Side-chain changes in a minibinder against a MurR/RpiR family regulator

The target is a MurR/RpiR family transcriptional regulator from Caldifermentibacillus hisashii.

Target sequence: MQFQERIQKYEYKLNDTDDQIIEYIINHKQEITNISIQTLASRLYTVPNTIVRLSKKLGYDGFSHLKNSLKDELVNREIPVENSTYSIIKKHLN

Starting minibinder: SLKEALERLAELEEELERNEDDEEEASEIIEEMAEAFKEIFELLGGEFEEDEKFELVFEAYGGRPFYLYVDKDPKRAARILKRKIQFLADFLQ

Co-folded model of the target and the binder:
């Protein structure tokens, strides 16, 4: 199950802190796969246990599982251009 | 049309950002965004399923599920919907 599918499926049990962590991960996917849980916690002004709890809420065994799964996803896809595509469709093409 | 639905969703996202701190206005915008998502997925040939934990569940084109959850807290619902726009663009690739 891919990261985005897990977020959608388990959104009902996530809180505001979880949302902040998720937004950071979405915007820094390449970086996340290369840093420690302690570095990530420091960047998010939180503690590693919070990141572990989020990882488990998303159905991972822990942060290492999340990182490895996300790394595998990045190998197999293009960069997301959804904001650019969306903007083009929106009003820039009139 | 799909273009029109996507344009409406974009306008609603901008309006939501301007009204994030107004819970009543944000709630109205959120309901409109949920309807825009429903229209988009119907146009993509998706089917709706009702789930006890989700307001709407779509079977995604190509077998990838797409879930729509509208939280009771308007601020969290807004964050979820903004994130869902990112996922929608990825899905459309």
């Amino acid at each position: 199950m891919q990261f985005q599918e897990r977020i959608q499926k388990y959104e009902y049990k996530l809180n505001d802190t979880d949302d902040q962590i998720i937004e950071y991960i979405i915007n820094h996917k390449q970086e996340i796969t290369n840093i420690s849980i302690q570095t990530l916690a420091s960047r998010l002004y939180t503690v590693p246990n919070t990141i572990v709890r989020l990882s488990k809420k998303l159905g991972y065994d822990g942060f290492s599982h999340l990182k490895n799964s996300l790394k595998d996803e990045l190998v197999n896809r293009e960069i997301p251009v959804e904001n650019s595509t969306y903007s083009i469709i929106k009003k820039h093409l009139n | 049309s799909l273009k029109e639905a996507l344009e409406r969703l974009a306008e609603l996202e901008e309006e939501l950002e301007r009204n994030e701190d107004d819970e009543e206005e944000a709630s109205e915008i959120i309901e409109e965004m949920a309807e825009a998502f429903k229209e988009i997925f119907e146009l993509l040939g998706g089917e709706f399923e009702e789930d006890e934990k989700f307001e709407l569940v779509f079977e995604a084109y190509g077998g990838r599920p797409f879930y729509l959850y509208v939280d009771k807290d308007p601020k969290r619902a807004a964050r979820i919907l903004k994130r869902k726009i990112q996922f929608l663009a990825d899905f459309l690739q």

Every structure here, and every gain, loss or tie in binding, is computed rather than measured.

Mutant 1. F54Y and F87M together make the binder's predicted binding weaker than that of the parent, the best design so far. In the parent, loop residue F54 lies against the target's K9 and Y12, while F87 in helix 3 rests on the target's Q4, I7, Q8 and I26. The changes add a hydroxyl to one ring and replace the other with a flexible chain. The mutant cannot be placed reliably on the target, and either change could be responsible.

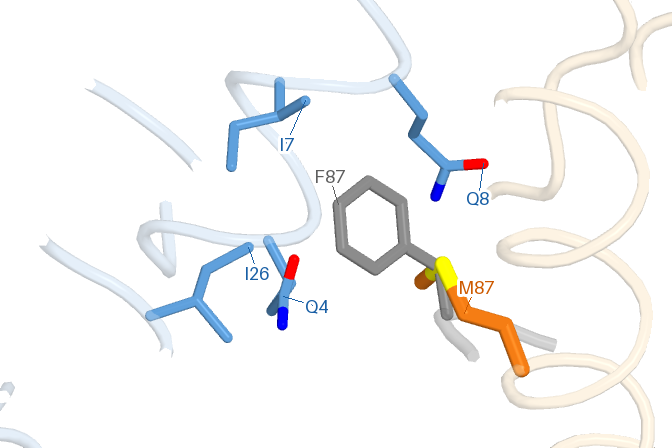
F87M beside target Q4, I7, Q8 and I26, with the old side chain in gray, the new one in orange and target residues in blue. Each close-up shows one of several predicted models, with close polar atoms joined by dashes; the text goes by what most predictions agree on, which may be fewer bonds.

Mutant 2. With K84P and I85V, both in helix 3, predicted affinity falls. The binder's K84 forms a hydrogen bond with target Q8 and a salt bridge with target E11, whereas I85 has no consistent contact. Proline cannot supply those bonds and tends to break helices, making it the likelier cause, though the changes are not separated and the mutant's binding mode is uncertain.

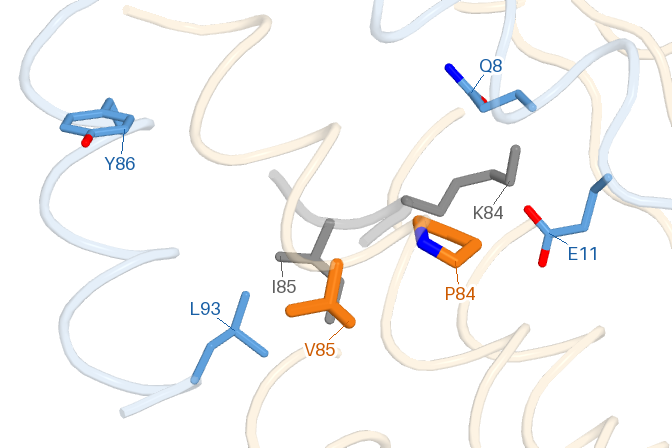
I85V and K84P with target Q8, E11, Y86 and L93.

Mutant 3. Combining F66Y and F87W gives a poorer predicted binder. F66, in the binder's strand 2, leans on target Q8, which F87 also touches. Both replacements stay aromatic but add bulk and a polar group, which might crowd this shared patch. No dependable model of the complex emerges to test that idea.

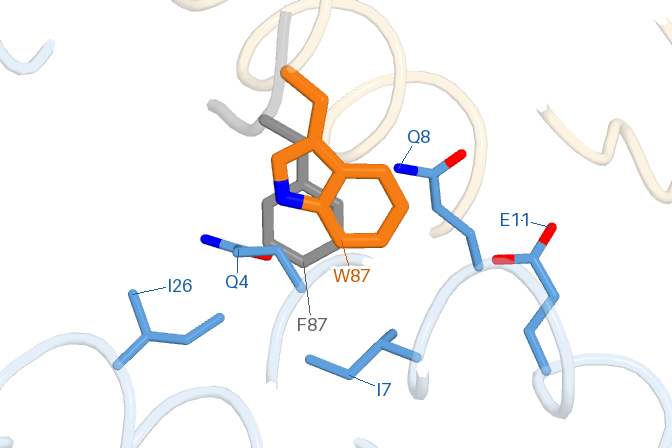
F87W near target Q4, I7, Q8, E11 and I26.

Mutant 4. R76L, in helix 3, reduces predicted binding. The parent's arginine hydrogen-bonds to the target backbone at E11 and L14, lies against L14 and pairs with the charge of D19. Leucine keeps only the capacity for nonpolar contact. Its position on the target is unresolved, but losing those polar links is a plausible explanation.

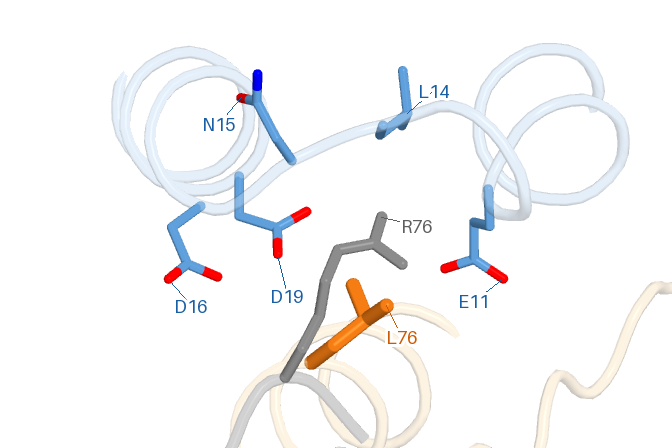
R76L, overlaid on the parent's pose, with target E11, L14, N15, D16 and D19.

Mutant 5. The pair F54M and Y67E leaves predicted binding weaker. The binder's Y67, in strand 2, makes a backbone hydrogen bond to target Q8 and covers Q8 and K9, next to where F54 sits. Glutamate could keep the backbone bond, but both rings around target K9 are gone. Lost packing may be the cause, although the modelled arrangement is too uncertain to tell.

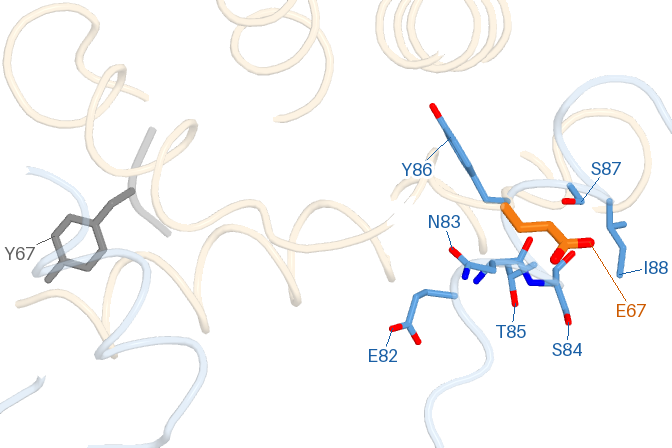
Y67E, overlaid on the parent's pose, with target residues E82 through I88.

Mutant 6. F66Y alone lowers predicted affinity. Only a hydroxyl is added to the ring that meets target Q8, yet the complex no longer has a well-defined pose. The old contact does not explain this sensitivity. The result does mean that the loss in mutant 3 need not come from F87W.

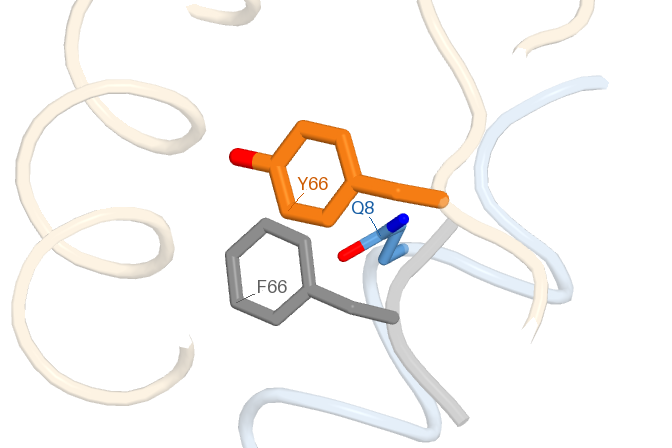
F66Y next to target Q8.

Mutant 7. Predicted binding is reduced when R79Y is combined with Q93E. R79, in the binder's helix 3, forms salt bridges with target D16 and D19, while the terminal Q93 only grazes target E78, I79 and P80. One change removes a positive charge facing acidic residues, and the other adds a negative charge near target E78. Either could be unfavorable, and the mutant offers no trustworthy contacts to examine.

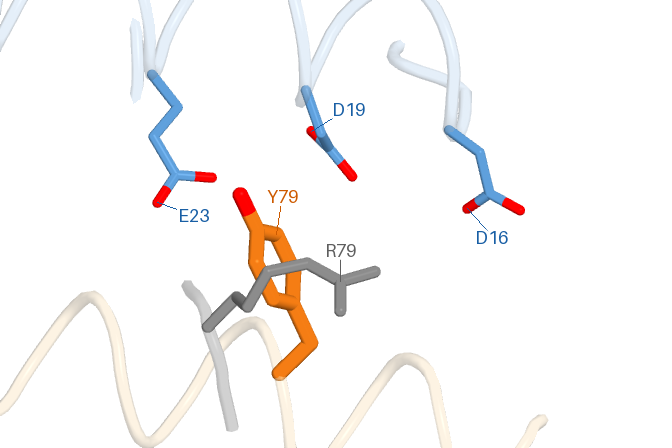
R79Y with target D16, D19 and E23.

Mutant 8. Y67Q with F87P is a poorer predicted binder. The binder gives up the ring on target Q8 and K9 as well as the ring reaching target I7 and I26, and a proline enters helix 3. With the docking unclear, lost packing cannot be distinguished from a distorted helix.

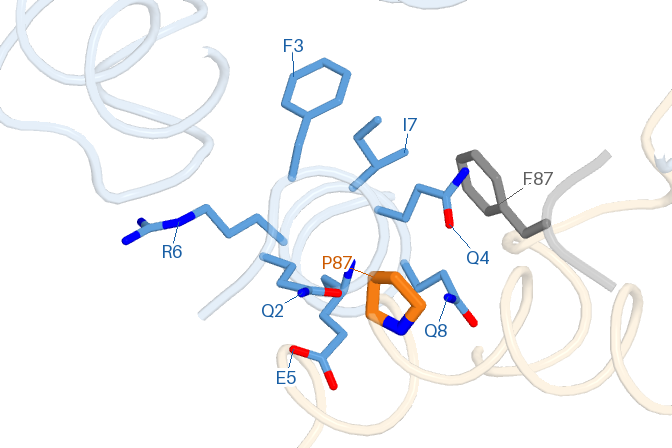
F87P, overlaid on the parent's pose, with target residues Q2 through Q8.

Mutant 9. E11Y, in the binder's helix 1, leaves predicted binding essentially unchanged. This glutamate has no lasting contact with the target, so there may be little to lose. No reliable placement is found for the tyrosine mutant, and the change is not kept.

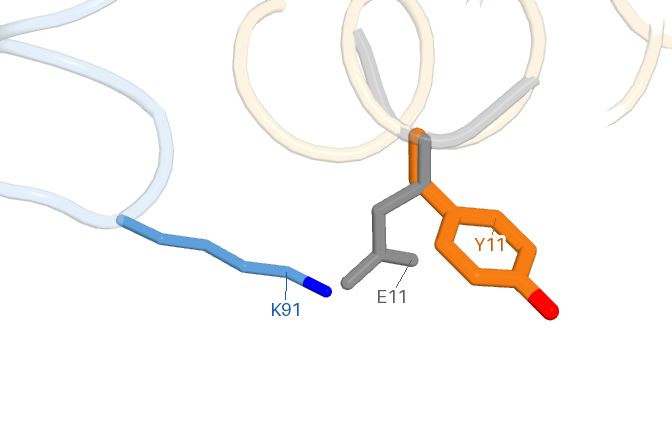
The binder's E11Y, overlaid on the parent's pose, with target K91.

Mutant 10. Under R79Q, predicted affinity falls. Glutamine is polar and fairly long, but it cannot reproduce arginine's salt bridges to target D16 and D19. The complex is poorly defined, yet this single change suggests that polarity alone is insufficient here.

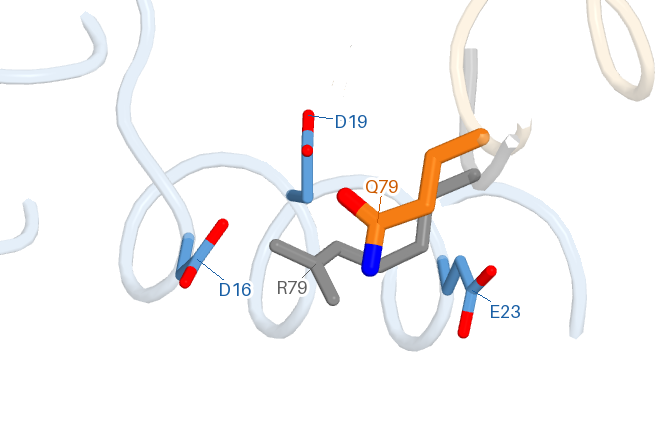
R79Q near target D16, D19 and E23.

Mutant 11. R79E makes predicted binding weaker. In the parent's arrangement, it would point a carboxylate at target D16 and D19, turning attraction into repulsion, though the mutant's own arrangement is in doubt. Tyrosine, glutamine and glutamate all lack the positive charge, which is probably what this site needs. The starting design remains the parent.

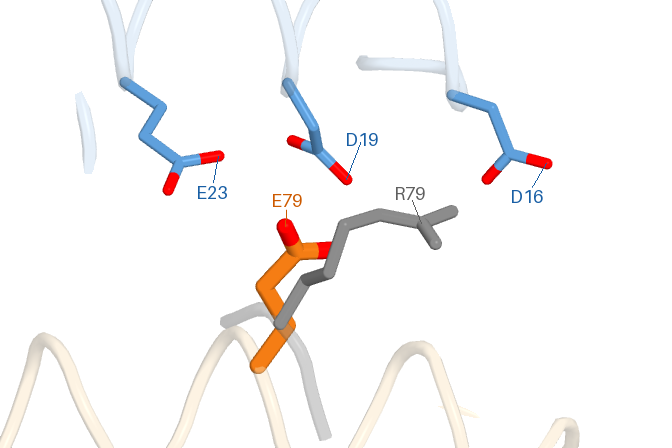
R79E alongside target D16, D19 and E23.

Mutant 12. With R64K and D90W, predicted binding is greatly improved. Position 64, in strand 2, just brushes target Q2 and E5 with either side chain. In helix 3, D90 touches target Q4 and forms a salt bridge with target R77. W90 gives up that bridge but spreads across target Q4, I26, K29, I79 and P80. The binder's Q86 also meets target N83, its Q93 settles on target P80, and its D73 no longer sits near the like charge of target D16. Burying the large ring probably drives the gain, although it is not tested alone. Both changes are carried forward.

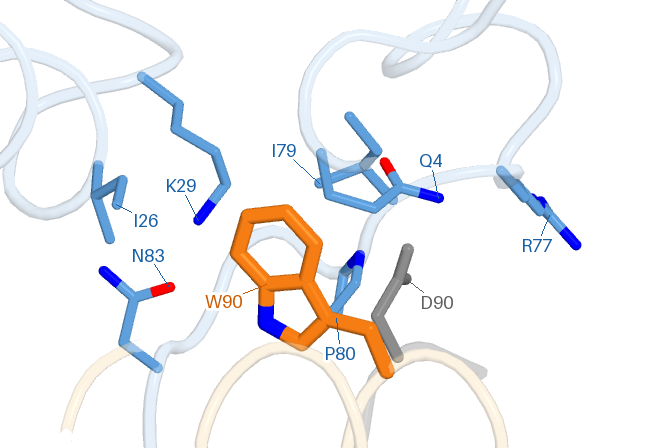
D90W among target Q4, I26, K29, R77, I79, P80 and N83.

Mutant 13. A10L, in helix 1, raises predicted affinity. Alanine touches target Y86 in the starting design but has no stable contact in the current parent. Leucine reaches both Y86 and I89 of the target, and the binder's A89 now also meets target I89. The longer nonpolar side chain seems to fill a gap against this hydrophobic helix face. This mutant becomes the parent.

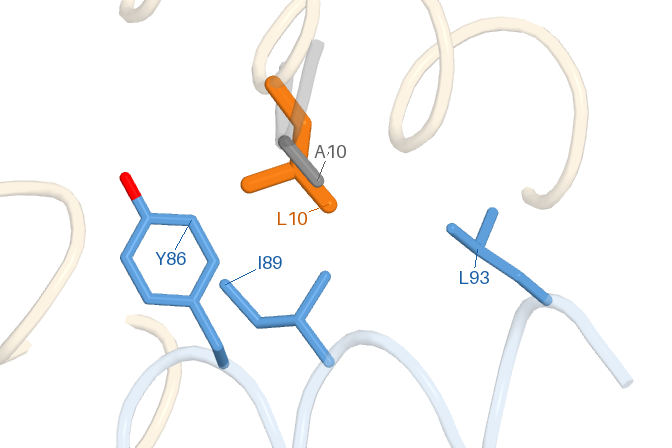
A10L with target Y86, I89 and L93.

Mutant 14. K84R plus F87K is a much poorer predicted binder. Arginine could in principle keep lysine's bonds to target Q8 and E11, whereas lysine at 87 brings a charge to the spot where a ring covers target I7 and I26. That makes F87K the more likely cause, but neither change is isolated and no convincing bound structure results.

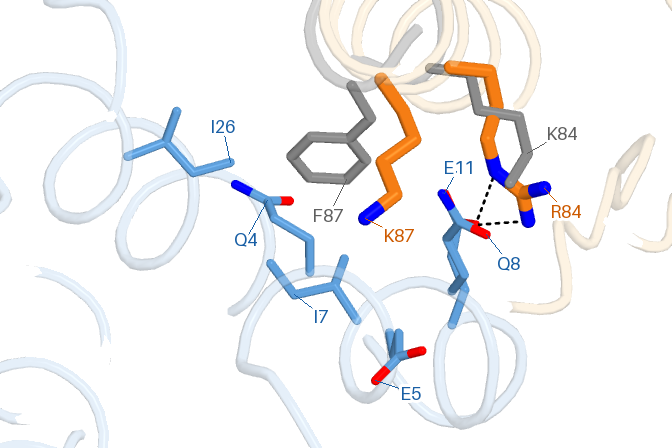
F87K and K84R with target Q4, E5, I7, Q8, E11 and I26.

Mutant 15. Predicted binding is stronger with P65Y and K84H. In strand 2, P65 scarcely reaches target E5, whereas Y65 lies against it and makes backbone hydrogen bonds to target Q4 and E5. Replacing proline frees a backbone NH, which may help the strand engage. H84 trades lysine's salt bridge to target E11 and hydrogen bond to Q8 for packing on both and a hydrogen bond to E11. Elsewhere, the binder's Y67 regains its backbone bond to target Q8, W90 reaches target F3, and Q93 bonds to the backbone of target R77. Packing by the binder's F54, R76 and I80 on target Y12, L14 and E11, respectively, is lost. The two changes share the credit, and both enter the parent.

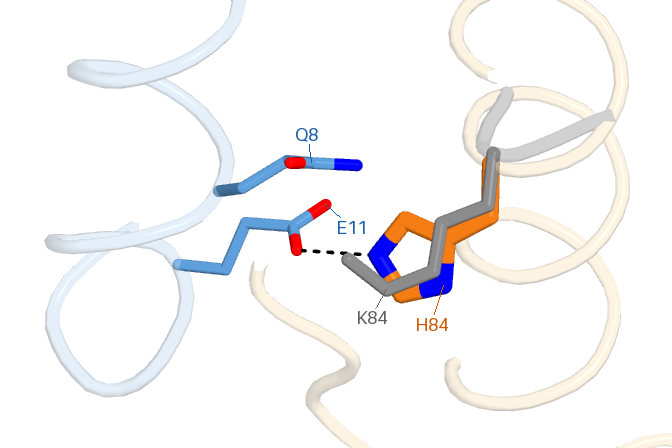
K84H beside target Q8 and E11.

Mutant 16. Predicted affinity falls sharply with Y67D and L92Q. Aspartate removes the strand 2 ring from target Q8 and K9, and glutamine replaces the helix 3 leucine resting on target H92. Nonpolar surface is thus lost at two separate sites, which may explain the drop, though the mutant has no clear binding geometry.

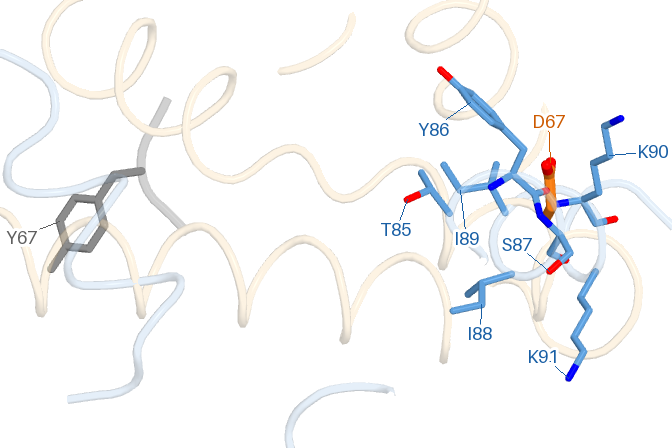
Y67D, overlaid on the parent's pose, with target residues T85 through K91.

Mutant 17. F87Y gives weaker predicted binding. Tyrosine still touches target Q4 and Q8 and adds E5, but it loses I7 and I26. The binder's Y65 loses its backbone bonds to target Q4 and E5, and R76 its bond to the backbone of target E11. New contacts from the binder's R76 and I80 to target E11, and from H84 to target Q8, apparently do not compensate. The hydroxyl may steer the ring away from the hydrophobic patch. The parent is retained.

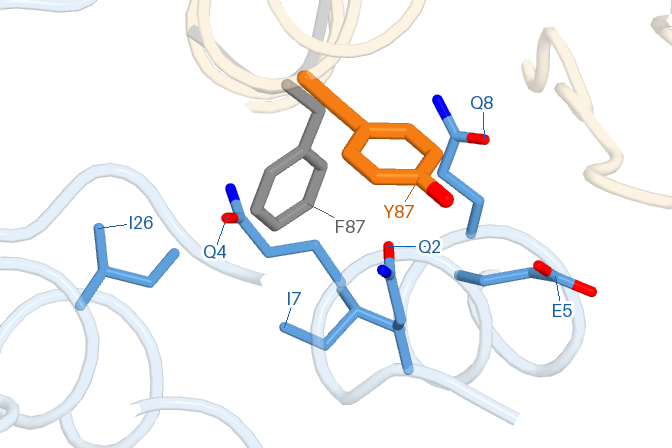
F87Y with target Q2, Q4, E5, I7, Q8 and I26.

The best design overall is mutant 15, which carries A10L, R64K, P65Y, K84H and D90W. Its interface is modelled with confidence, and its predicted binding is far stronger than that of the starting design.

Final minibinder: SLKEALERLLELEEELERNEDDEEEASEIIEEMAEAFKEIFELLGGEFEEDEKFELVFEAYGGKYFYLYVDKDPKRAARILKRHIQFLAWFLQ

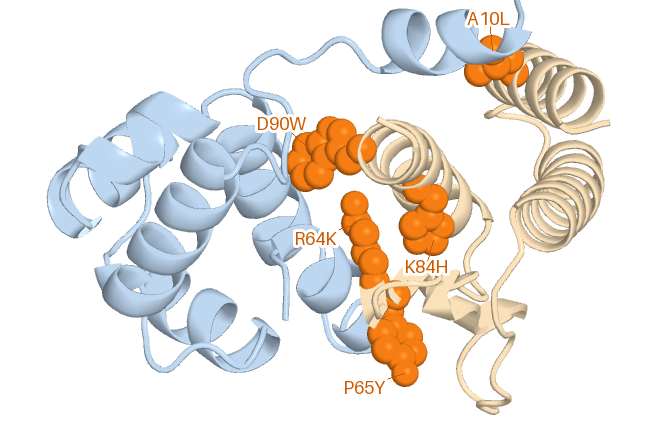
The final complex, with the target in pale blue, the binder in pale orange and side chains that differ from the start as orange spheres.

Against this target, the predictions favor a binder whose helix 3 combines rings with positive charges. They favor phenylalanine at 87 on target I7 and I26, and tryptophan at 90 across target F3, I26, I79 and P80. Arginine at 76 suits target D19 and the nearby backbone, and arginine at 79 suits D16 and D19. The binder's R83, never varied, bridges to target E11 and D19, while histidine at 84 can serve target E11 without lysine's salt bridge.

Along strand 2, the models favor Y65, F66 and Y67, which together offer backbone hydrogen bonds and ring surfaces to target Q4, E5, Q8 and K9, with F54 alongside. They also favor leucine at binder position 10 against target Y86 and I89, and the best design keeps L92 on target H92.

The predictions argue against removing the charge at binder positions 76 or 79, or adding a hydroxyl to the rings at 66 or 87. On the less direct evidence of paired changes, they also disfavor proline within helix 3, a charge at 87, and smaller polar or acidic side chains at 67.